# Fitting a helical minibinder to a DUF4942 domain

The target was a DUF4942 domain-containing protein from Gammaproteobacteria, possibly a single domain of it: MIIEQFINEKITQIRAYITAVINHSLHYTELDKFVENTMAEWTLLQVSDETPNNARERVFWHIMHELSLHSANELDYDLYLKSEISTCLEFFSGTGSYPIDCIGWRPIP

The starting binder was an 86-residue miniprotein with three helices: MIDRERLLERVERKLRRFYERAGDRASLRVARWQIQQTIQASEEMIAELDDDDPEDRELREILEAIIEVLERWLEKVEARLRREEQ

The predicted pose of the binder on its target:
């Protein structure tokens, strides 16, 4: 599986998970589990350090890092986190700009 | 409106986390490369700004501050890489 295909599939999935958690149609622990599983799948890909990334990948990892640093439960309480995540979703939909505070590094094992 | 101070604090927090988790030469090289990519992305955003627009001038100042933070952490990573050559 190539990196771009993996990232695009996970973007589609994480957008759905986040929306469902915000709308209270999915429990936040399911989003936490998705983040954990996605990190595990990434590790199995054994990506080379020299493989180029792009803006979509950086925004994807930015979301993943935010959700790893904060529990998905915090989407109900932390308006800054919610706004930050919403900016990322708008970027993915093509209606928003690249987030200026994006720190979208590939995970370091 | 985003609080500049809070934004920079969150950027630095993430950079510190990645710096601390880079435990060997290979991880440090990855961190260096990723910081460089992030600086380039910020510079590309600056290049698209309209200097006659007050909002874009404010955004430029924020992006320049982010780049300064990134450059400080890049120097930290590079210093560790030089020590690892021993």

The site on the target combined a helical surface, including His62, His65, Glu66, Leu69 and Tyr80, with two loop regions. One ran from Asp49 to Asn53, and the other carried Tyr98, Ile100, Ile103, Trp105 and Ile108.

Every structure and effect described here was computed, and none was confirmed by experiment. Each round edited the best binder so far, called the template, and was judged against it.

## Contacts along the first two helices

Round 1 changed methionine 45 to alanine in the binder's second helix, where the methionine had rested against the target's Tyr98 and Ile100. The edit was predicted to impair binding, and the template was retained. The variant could not be placed reliably on the target, so its contacts were unknown. Alanine probably lacked the reach to cover these two hydrophobic residues.

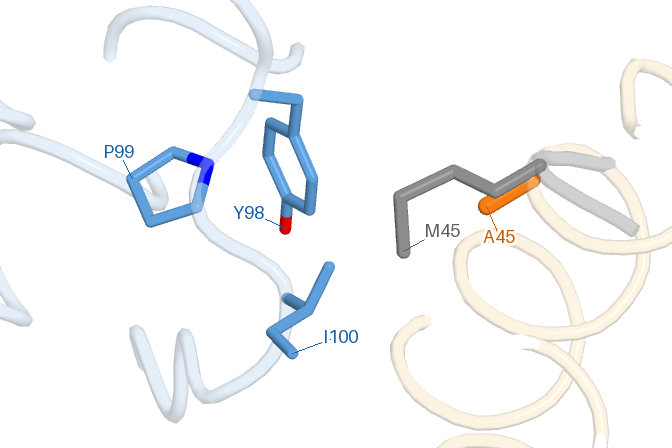
Methionine 45 to alanine beside the target's Tyr98 and Ile100, with the old side chain in gray, the new one in orange and target residues in blue. The close-ups each come from a single predicted structure, whose polar contacts are dashed; the text goes by what most predictions agree on, which may be fewer bonds.

Round 2 made two edits in the first helix, arginine 6 to isoleucine and arginine 17 to tryptophan. Arg6 had formed a salt bridge with the target's Asp78 and leaned on Tyr80, while Arg17 had lain against the target's Leu69. The modelled interface improved, and this variant became the template. Ile6 gave up the salt bridge but stayed on Tyr80, and Trp17 stayed on Leu69. The binder's Ile2, Lys14 and Leu15 also picked up contacts with the target's Tyr80, Leu69 and Ile103, respectively. Nonpolar side chains may have covered these exposed hydrophobic residues better than arginine, although neither edit was tested alone.

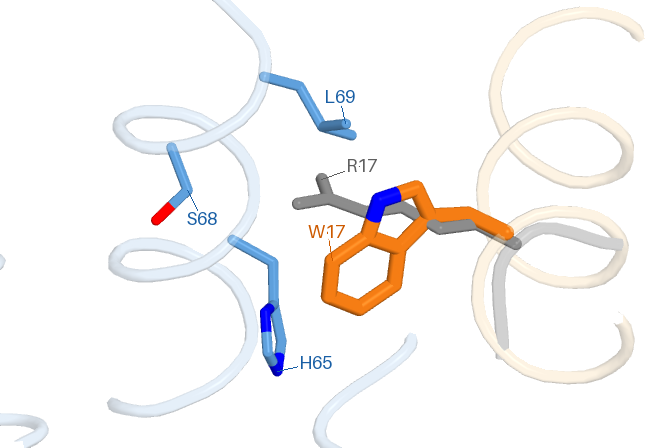
Arginine 17 to tryptophan near the target's His65, Ser68 and Leu69.

Round 3 combined phenylalanine 18 to methionine with methionine 45 to leucine. Phe18 had touched the target's His65, Ile103, Trp105 and Ile108, and Met45 still met Tyr98 and Ile100. The pair was predicted to diminish binding sharply and was discarded. No dependable arrangement of the complex emerged. Both replacements were hydrophobic, which suggested that shape mattered as well as polarity at one or both positions.

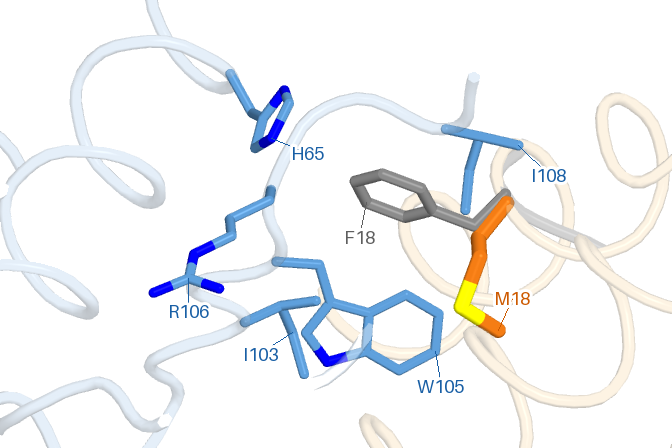
Phenylalanine 18 to methionine, with the variant laid onto the template's pose, near the target's His65, Ile103, Trp105 and Ile108.

Round 4 changed arginine 10 to serine. In the current template, this arginine lay against the target's Tyr80. The calculation disfavored the edit, so Arg10 stayed. Serine still touched Tyr80, but the binder's Lys14 lost contact with the target's His65. A long, positive side chain plausibly suited a neighborhood containing the target's Glu66, Asp78 and Glu84, although the variant had no Arg10 salt bridge to lose at this stage.

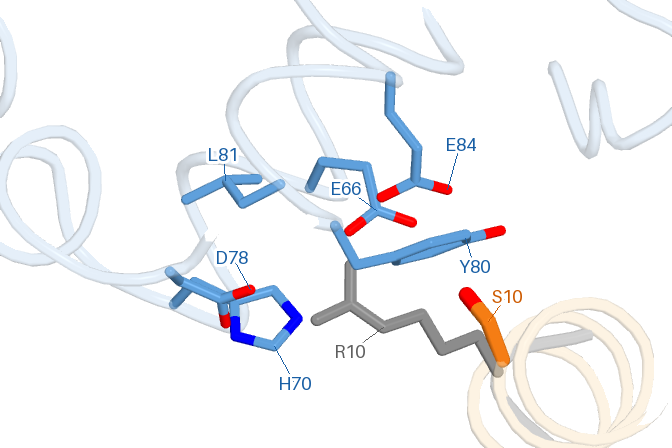
Arginine 10 to serine among the target's Glu66, Asp78, Tyr80 and Glu84.

## The acidic loop and the patch around Trp105

Round 5 paired serine 27 to tryptophan with tryptophan 33 to arginine, both in the second helix. Ser27 had only grazed the target's Ile108 and Pro109, and Trp33 had rested on the target's Glu50. Together the edits were predicted to be harmless but no help, and the template stood. Trp27 settled against Ile108 and Pro109, whereas Arg33 merely brushed the target's Asp49. A gain and a loss may have cancelled, or neither position may have contributed much.

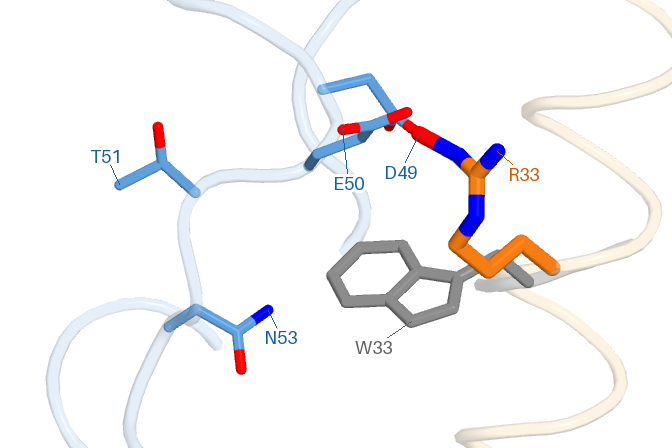
Tryptophan 33 to arginine beside the target's Asp49, Glu50 and Thr51.

Round 6 changed tryptophan 33 to tyrosine, putting a smaller ring in place of the one on the target's Glu50. Predicted binding was essentially unchanged, and the edit was not kept. Tyr33 made no lasting contact with the target. The tryptophan's contact therefore seemed dispensable, as might be expected of an aromatic ring beside an acidic loop.

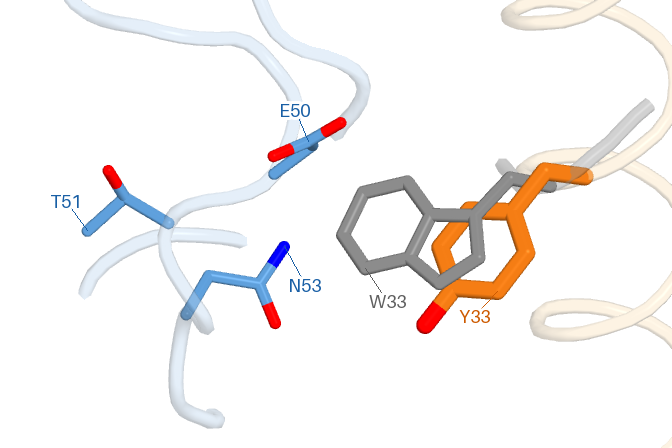
Tryptophan 33 to tyrosine near the target's Glu50, Thr51 and Asn53.

Round 7 changed phenylalanine 18 to leucine, this time as a single edit at the position facing the target's His65, Ile103, Trp105 and Ile108. It was predicted to boost binding and entered the template. Leu18 touched only His65 and Trp105, but its neighbors made new contacts. The binder's Lys14 formed a hydrogen bond to the backbone of the target's Ile103 while leaving Leu69, Trp17 reached the target's Ser68, and Ala31 met Trp105. The compact, branched leucine may have let the surrounding surfaces settle together, something the longer methionine of round 3 was never tested for alone.

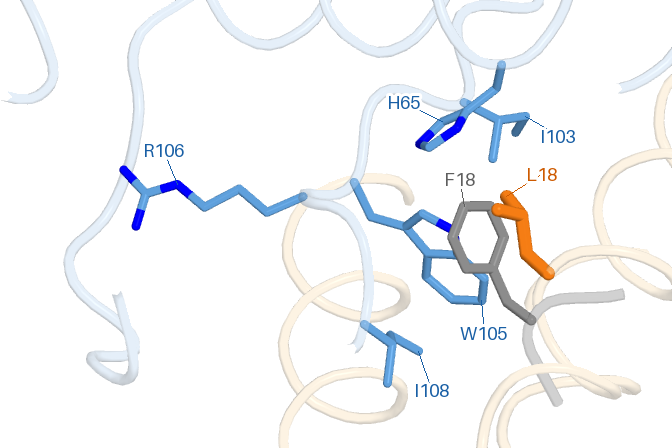
Phenylalanine 18 to leucine near the target's His65, Ile103, Trp105 and Ile108.

Round 8 joined arginine 13 to serine with leucine 70 to phenylalanine. Arg13 had lain on the target's Leu69, and Leu70, in the third helix, had scarcely reached the target's Ile103. The modelled interface deteriorated severely, and both edits were dropped. Ser13 had no persistent contact, and the binder's Trp33 left the target's Glu50. Yet Phe70 did pack against Ile103, and other contacts appeared, including a salt bridge from the binder's Arg10 to the target's Glu84. Uncovering Leu69 or crowding the binder's core could have outweighed these gains, but the two causes could not be separated.

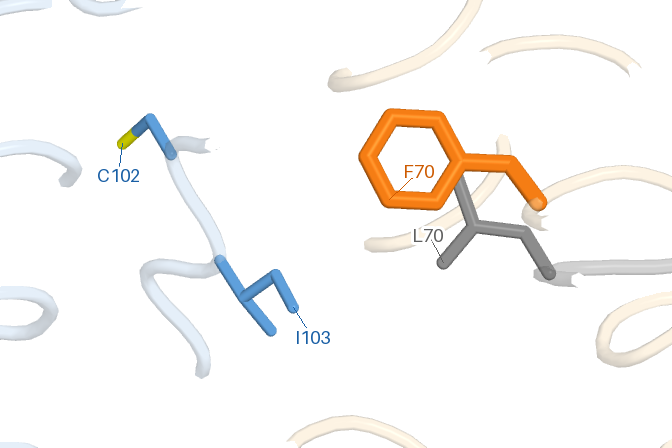
Leucine 70 to phenylalanine beside the target's Cys102 and Ile103.

Round 9 changed tryptophan 33 to lysine. The tryptophan now lay against the target's Glu50 and Thr51. This edit was favored by the calculation and carried forward. Lys33 formed a salt bridge with Glu50, which probably suited the acidic loop better than either aromatic ring had. Charge alone was apparently no guarantee, since the arginine of round 5, tested alongside another edit, had formed no such bridge.

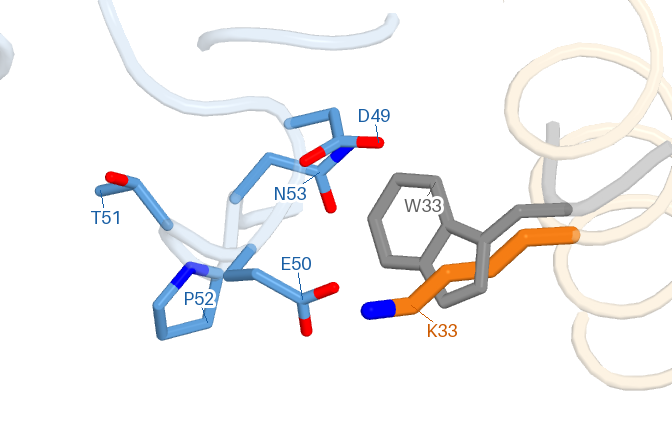
Tryptophan 33 to lysine beside the target's Asp49, Glu50 and Thr51.

Round 10 made the edits arginine 21 to lysine and alanine 31 to threonine. Arg21 had been in marginal contact with the target's Ile108, and Ala31 had sat against the target's Trp105. The combination was predicted to improve binding and became the template. Lys21 had no stable partner on the target, while Thr31 remained on Trp105. The binder's Gln37 gained a hydrogen bond to the target's Thr51, and Thr38 recovered one to Trp105 that had been present at the start. The binder's Gln34 lost its bond to the backbone of the target's Arg106. The second helix may have seated itself better, though neither edit could be credited individually.

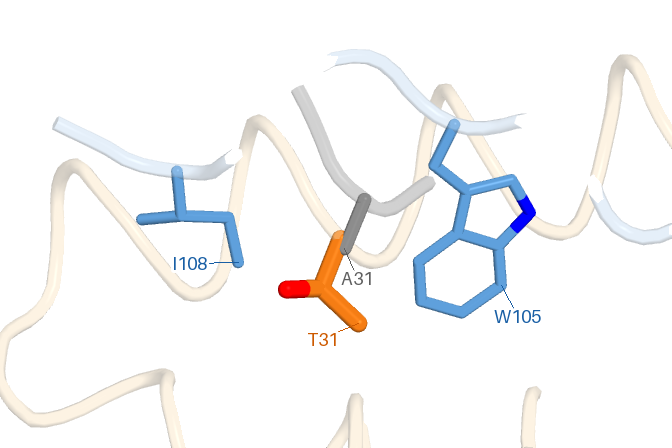
Alanine 31 to threonine near the target's Trp105 and Ile108.

Round 11 changed threonine 38 to alanine, at the residue that formed that hydrogen bond with the target's Trp105. The edit was predicted to be very harmful, so the threonine was retained. Ala38 no longer engaged the target. A tryptophan ring carries an NH group that can donate a hydrogen bond, and removing the threonine hydroxyl probably left it without a partner in an otherwise nonpolar patch.

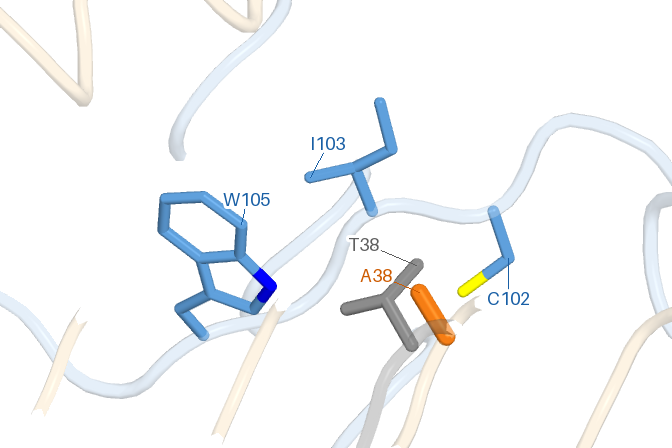
Threonine 38 to alanine near the target's Cys102, Ile103 and Trp105.

## The hydrophobic loop and the helical surface

Round 12 introduced two aromatic rings, through isoleucine 6 to tyrosine and leucine 15 to phenylalanine. Ile6 had rested on the target's Tyr80, and Leu15 on the target's Ile103 and Trp105. The calculation strongly disfavored the pair, and the template was unchanged. The variant's position on the target was too uncertain for contacts to be read. One or both rings may have been too bulky for the space available.

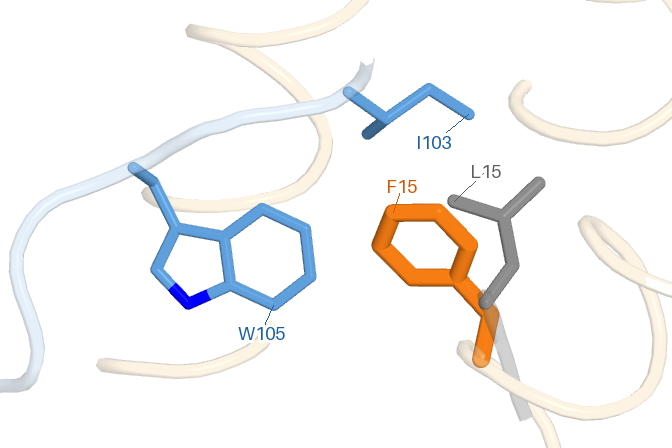
Leucine 15 to phenylalanine beside the target's Ile103 and Trp105.

Round 13 combined glutamine 34 to asparagine with alanine 41 to isoleucine. Gln34 had touched the target's Trp105 and formed a hydrogen bond to the backbone of Glu50, whereas Ala41 had made no regular contact. The edits were predicted to be helpful and were both adopted. Asn34 kept only the Trp105 contact, and Ile41 reached the target's Arg58 and Tyr98. The binder's Ser27 met the target's Ile108, Val30 moved from Glu50 to Asp49, and Gln37 formed a hydrogen bond to Asn53. Lys33 lost its salt bridge with Glu50, so that particular pairing was evidently not essential. Filling empty space at position 41 was a plausible source of the gain, but the shorter side chain at 34 could also have contributed.

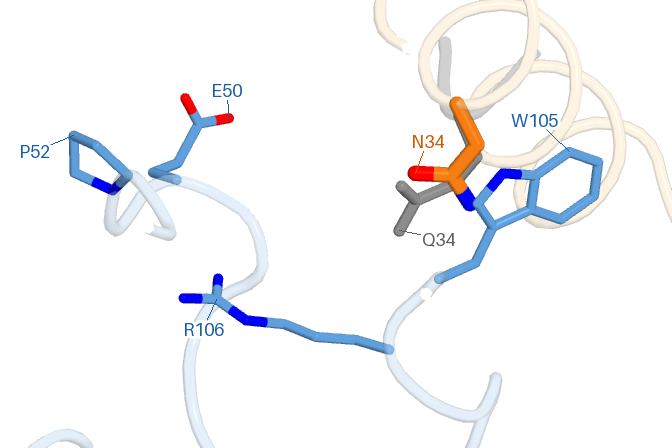
Glutamine 34 to asparagine near the target's Glu50, Trp105 and Arg106.

Round 14 changed leucine 15 to phenylalanine on its own, with the leucine still against the target's Ile103 and Trp105. The edit was predicted to impair binding and was set aside. Phe15 touched the same two residues, but the binder's Lys14 lost its hydrogen bond to the Ile103 backbone, and Ser27 left the target's Ile108. The binder's Val30 and Lys33 returned to the target's Glu50. The larger ring probably displaced its neighbors, which was consistent with round 12, although it did not settle the role of Tyr6 there.

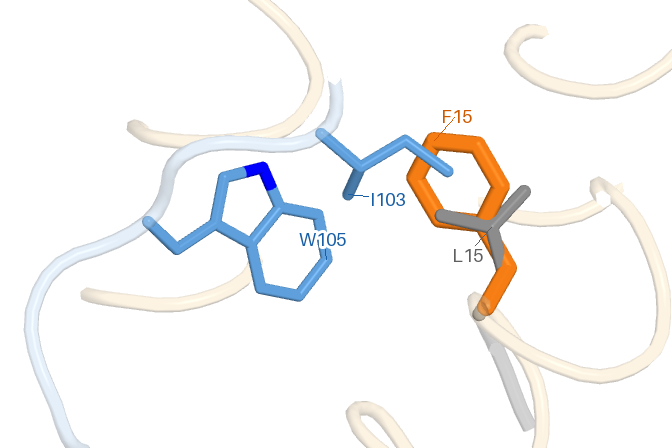
Leucine 15 to phenylalanine as a single edit, near the target's Ile103 and Trp105.

Round 15 paired lysine 14 to leucine with alanine 26 to arginine. Lys14 had formed a salt bridge with the target's Glu66 and hydrogen bonds to His62 and the Ile103 backbone, while lying against His65, Leu69 and Ile103. Ala26 had had no consistent partner. The modelled interface was about as good as before, and the template was kept. Leu14 preserved the packing on His65, Leu69 and Ile103 but none of the polar bonds. Meanwhile Arg26 formed a salt bridge with the target's Asp49, and the binder's Arg10 formed one with Glu66. These may have compensated, so the round did not show that Lys14 was expendable on its own.

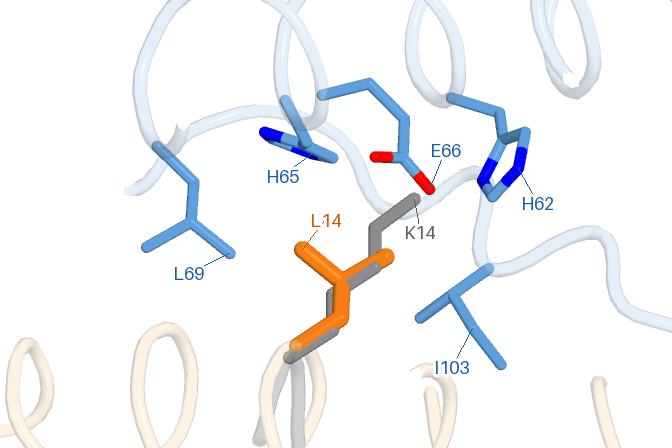
Lysine 14 to leucine among the target's His62, His65, Glu66, Leu69 and Ile103.

Round 16 changed isoleucine 2 to leucine near the binder's N terminus, where the isoleucine had touched the target's Tyr80. The edit was predicted to be neutral and was not adopted. Leu2 made the same contact, and the backbone of the binder's Asp3 gained a hydrogen bond to Tyr80. This peripheral position seemed to accept either branched side chain.

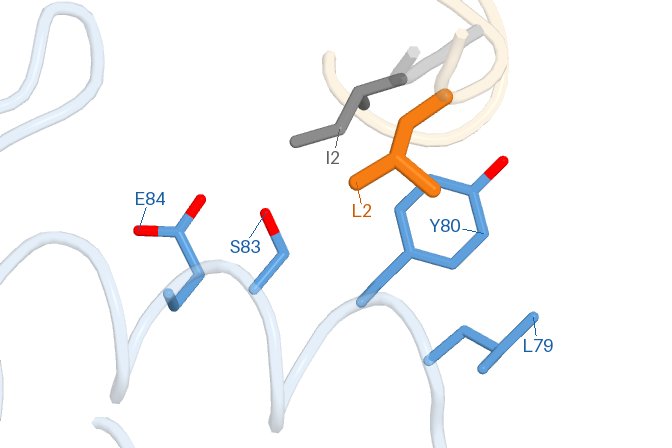
Isoleucine 2 to leucine near the target's Tyr80, Ser83 and Glu84.

## The complete interface

The best design was the template established in round 13: MIDREILLERVERKLRWLYEKAGDRASLRVTRKNIQQTIQISEEMIAELDDDDPEDRELREILEAIIEVLERWLEKVEARLRREEQ

It differed from the start at Ile6, Trp17, Leu18, Lys21, Thr31, Lys33, Asn34 and Ile41. Its interface was modelled with confidence, and it was predicted to bind far better than the starting design.

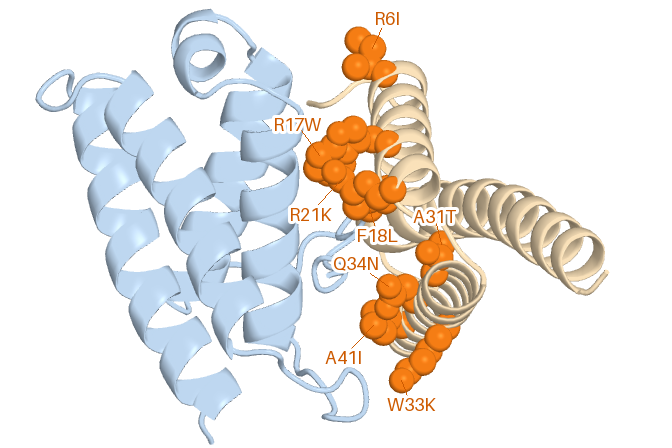
The whole final complex, with the target in pale blue, the binder in pale orange and the side chains that differ from the start as orange spheres.

The predictions favored a close fit around the target's Trp105, made by the binder's Leu15, Leu18, Thr31, Asn34 and Ile35, with a hydrogen bond from Thr38. Leucine was preferred to phenylalanine at both 15 and 18. On the target's Tyr98 and Ile100, they favored keeping the long, nonpolar Met45. The best design supported it with Ile41 on Tyr98 and with Leu59, Ile62 and Leu63 on Ile100.

On the target's helical surface, the favored binder covered Tyr80 with Ile2, Ile6 and Arg10, and Leu69 with Arg13, Lys14 and Trp17, although several of these were judged only in pairs. Long, positive side chains suited the target's acidic residues: in the final model, Arg10 paired with Asp78, Lys14 with Glu66 and Lys33 with Asp49.

The calculations argued against shortening the binder's Arg10, Thr38 or Met45 and against enlarging Leu15. Extra contacts were not enough by themselves, and the predictions favored side chains that fitted the space while letting their neighbors keep or gain a hold on the target.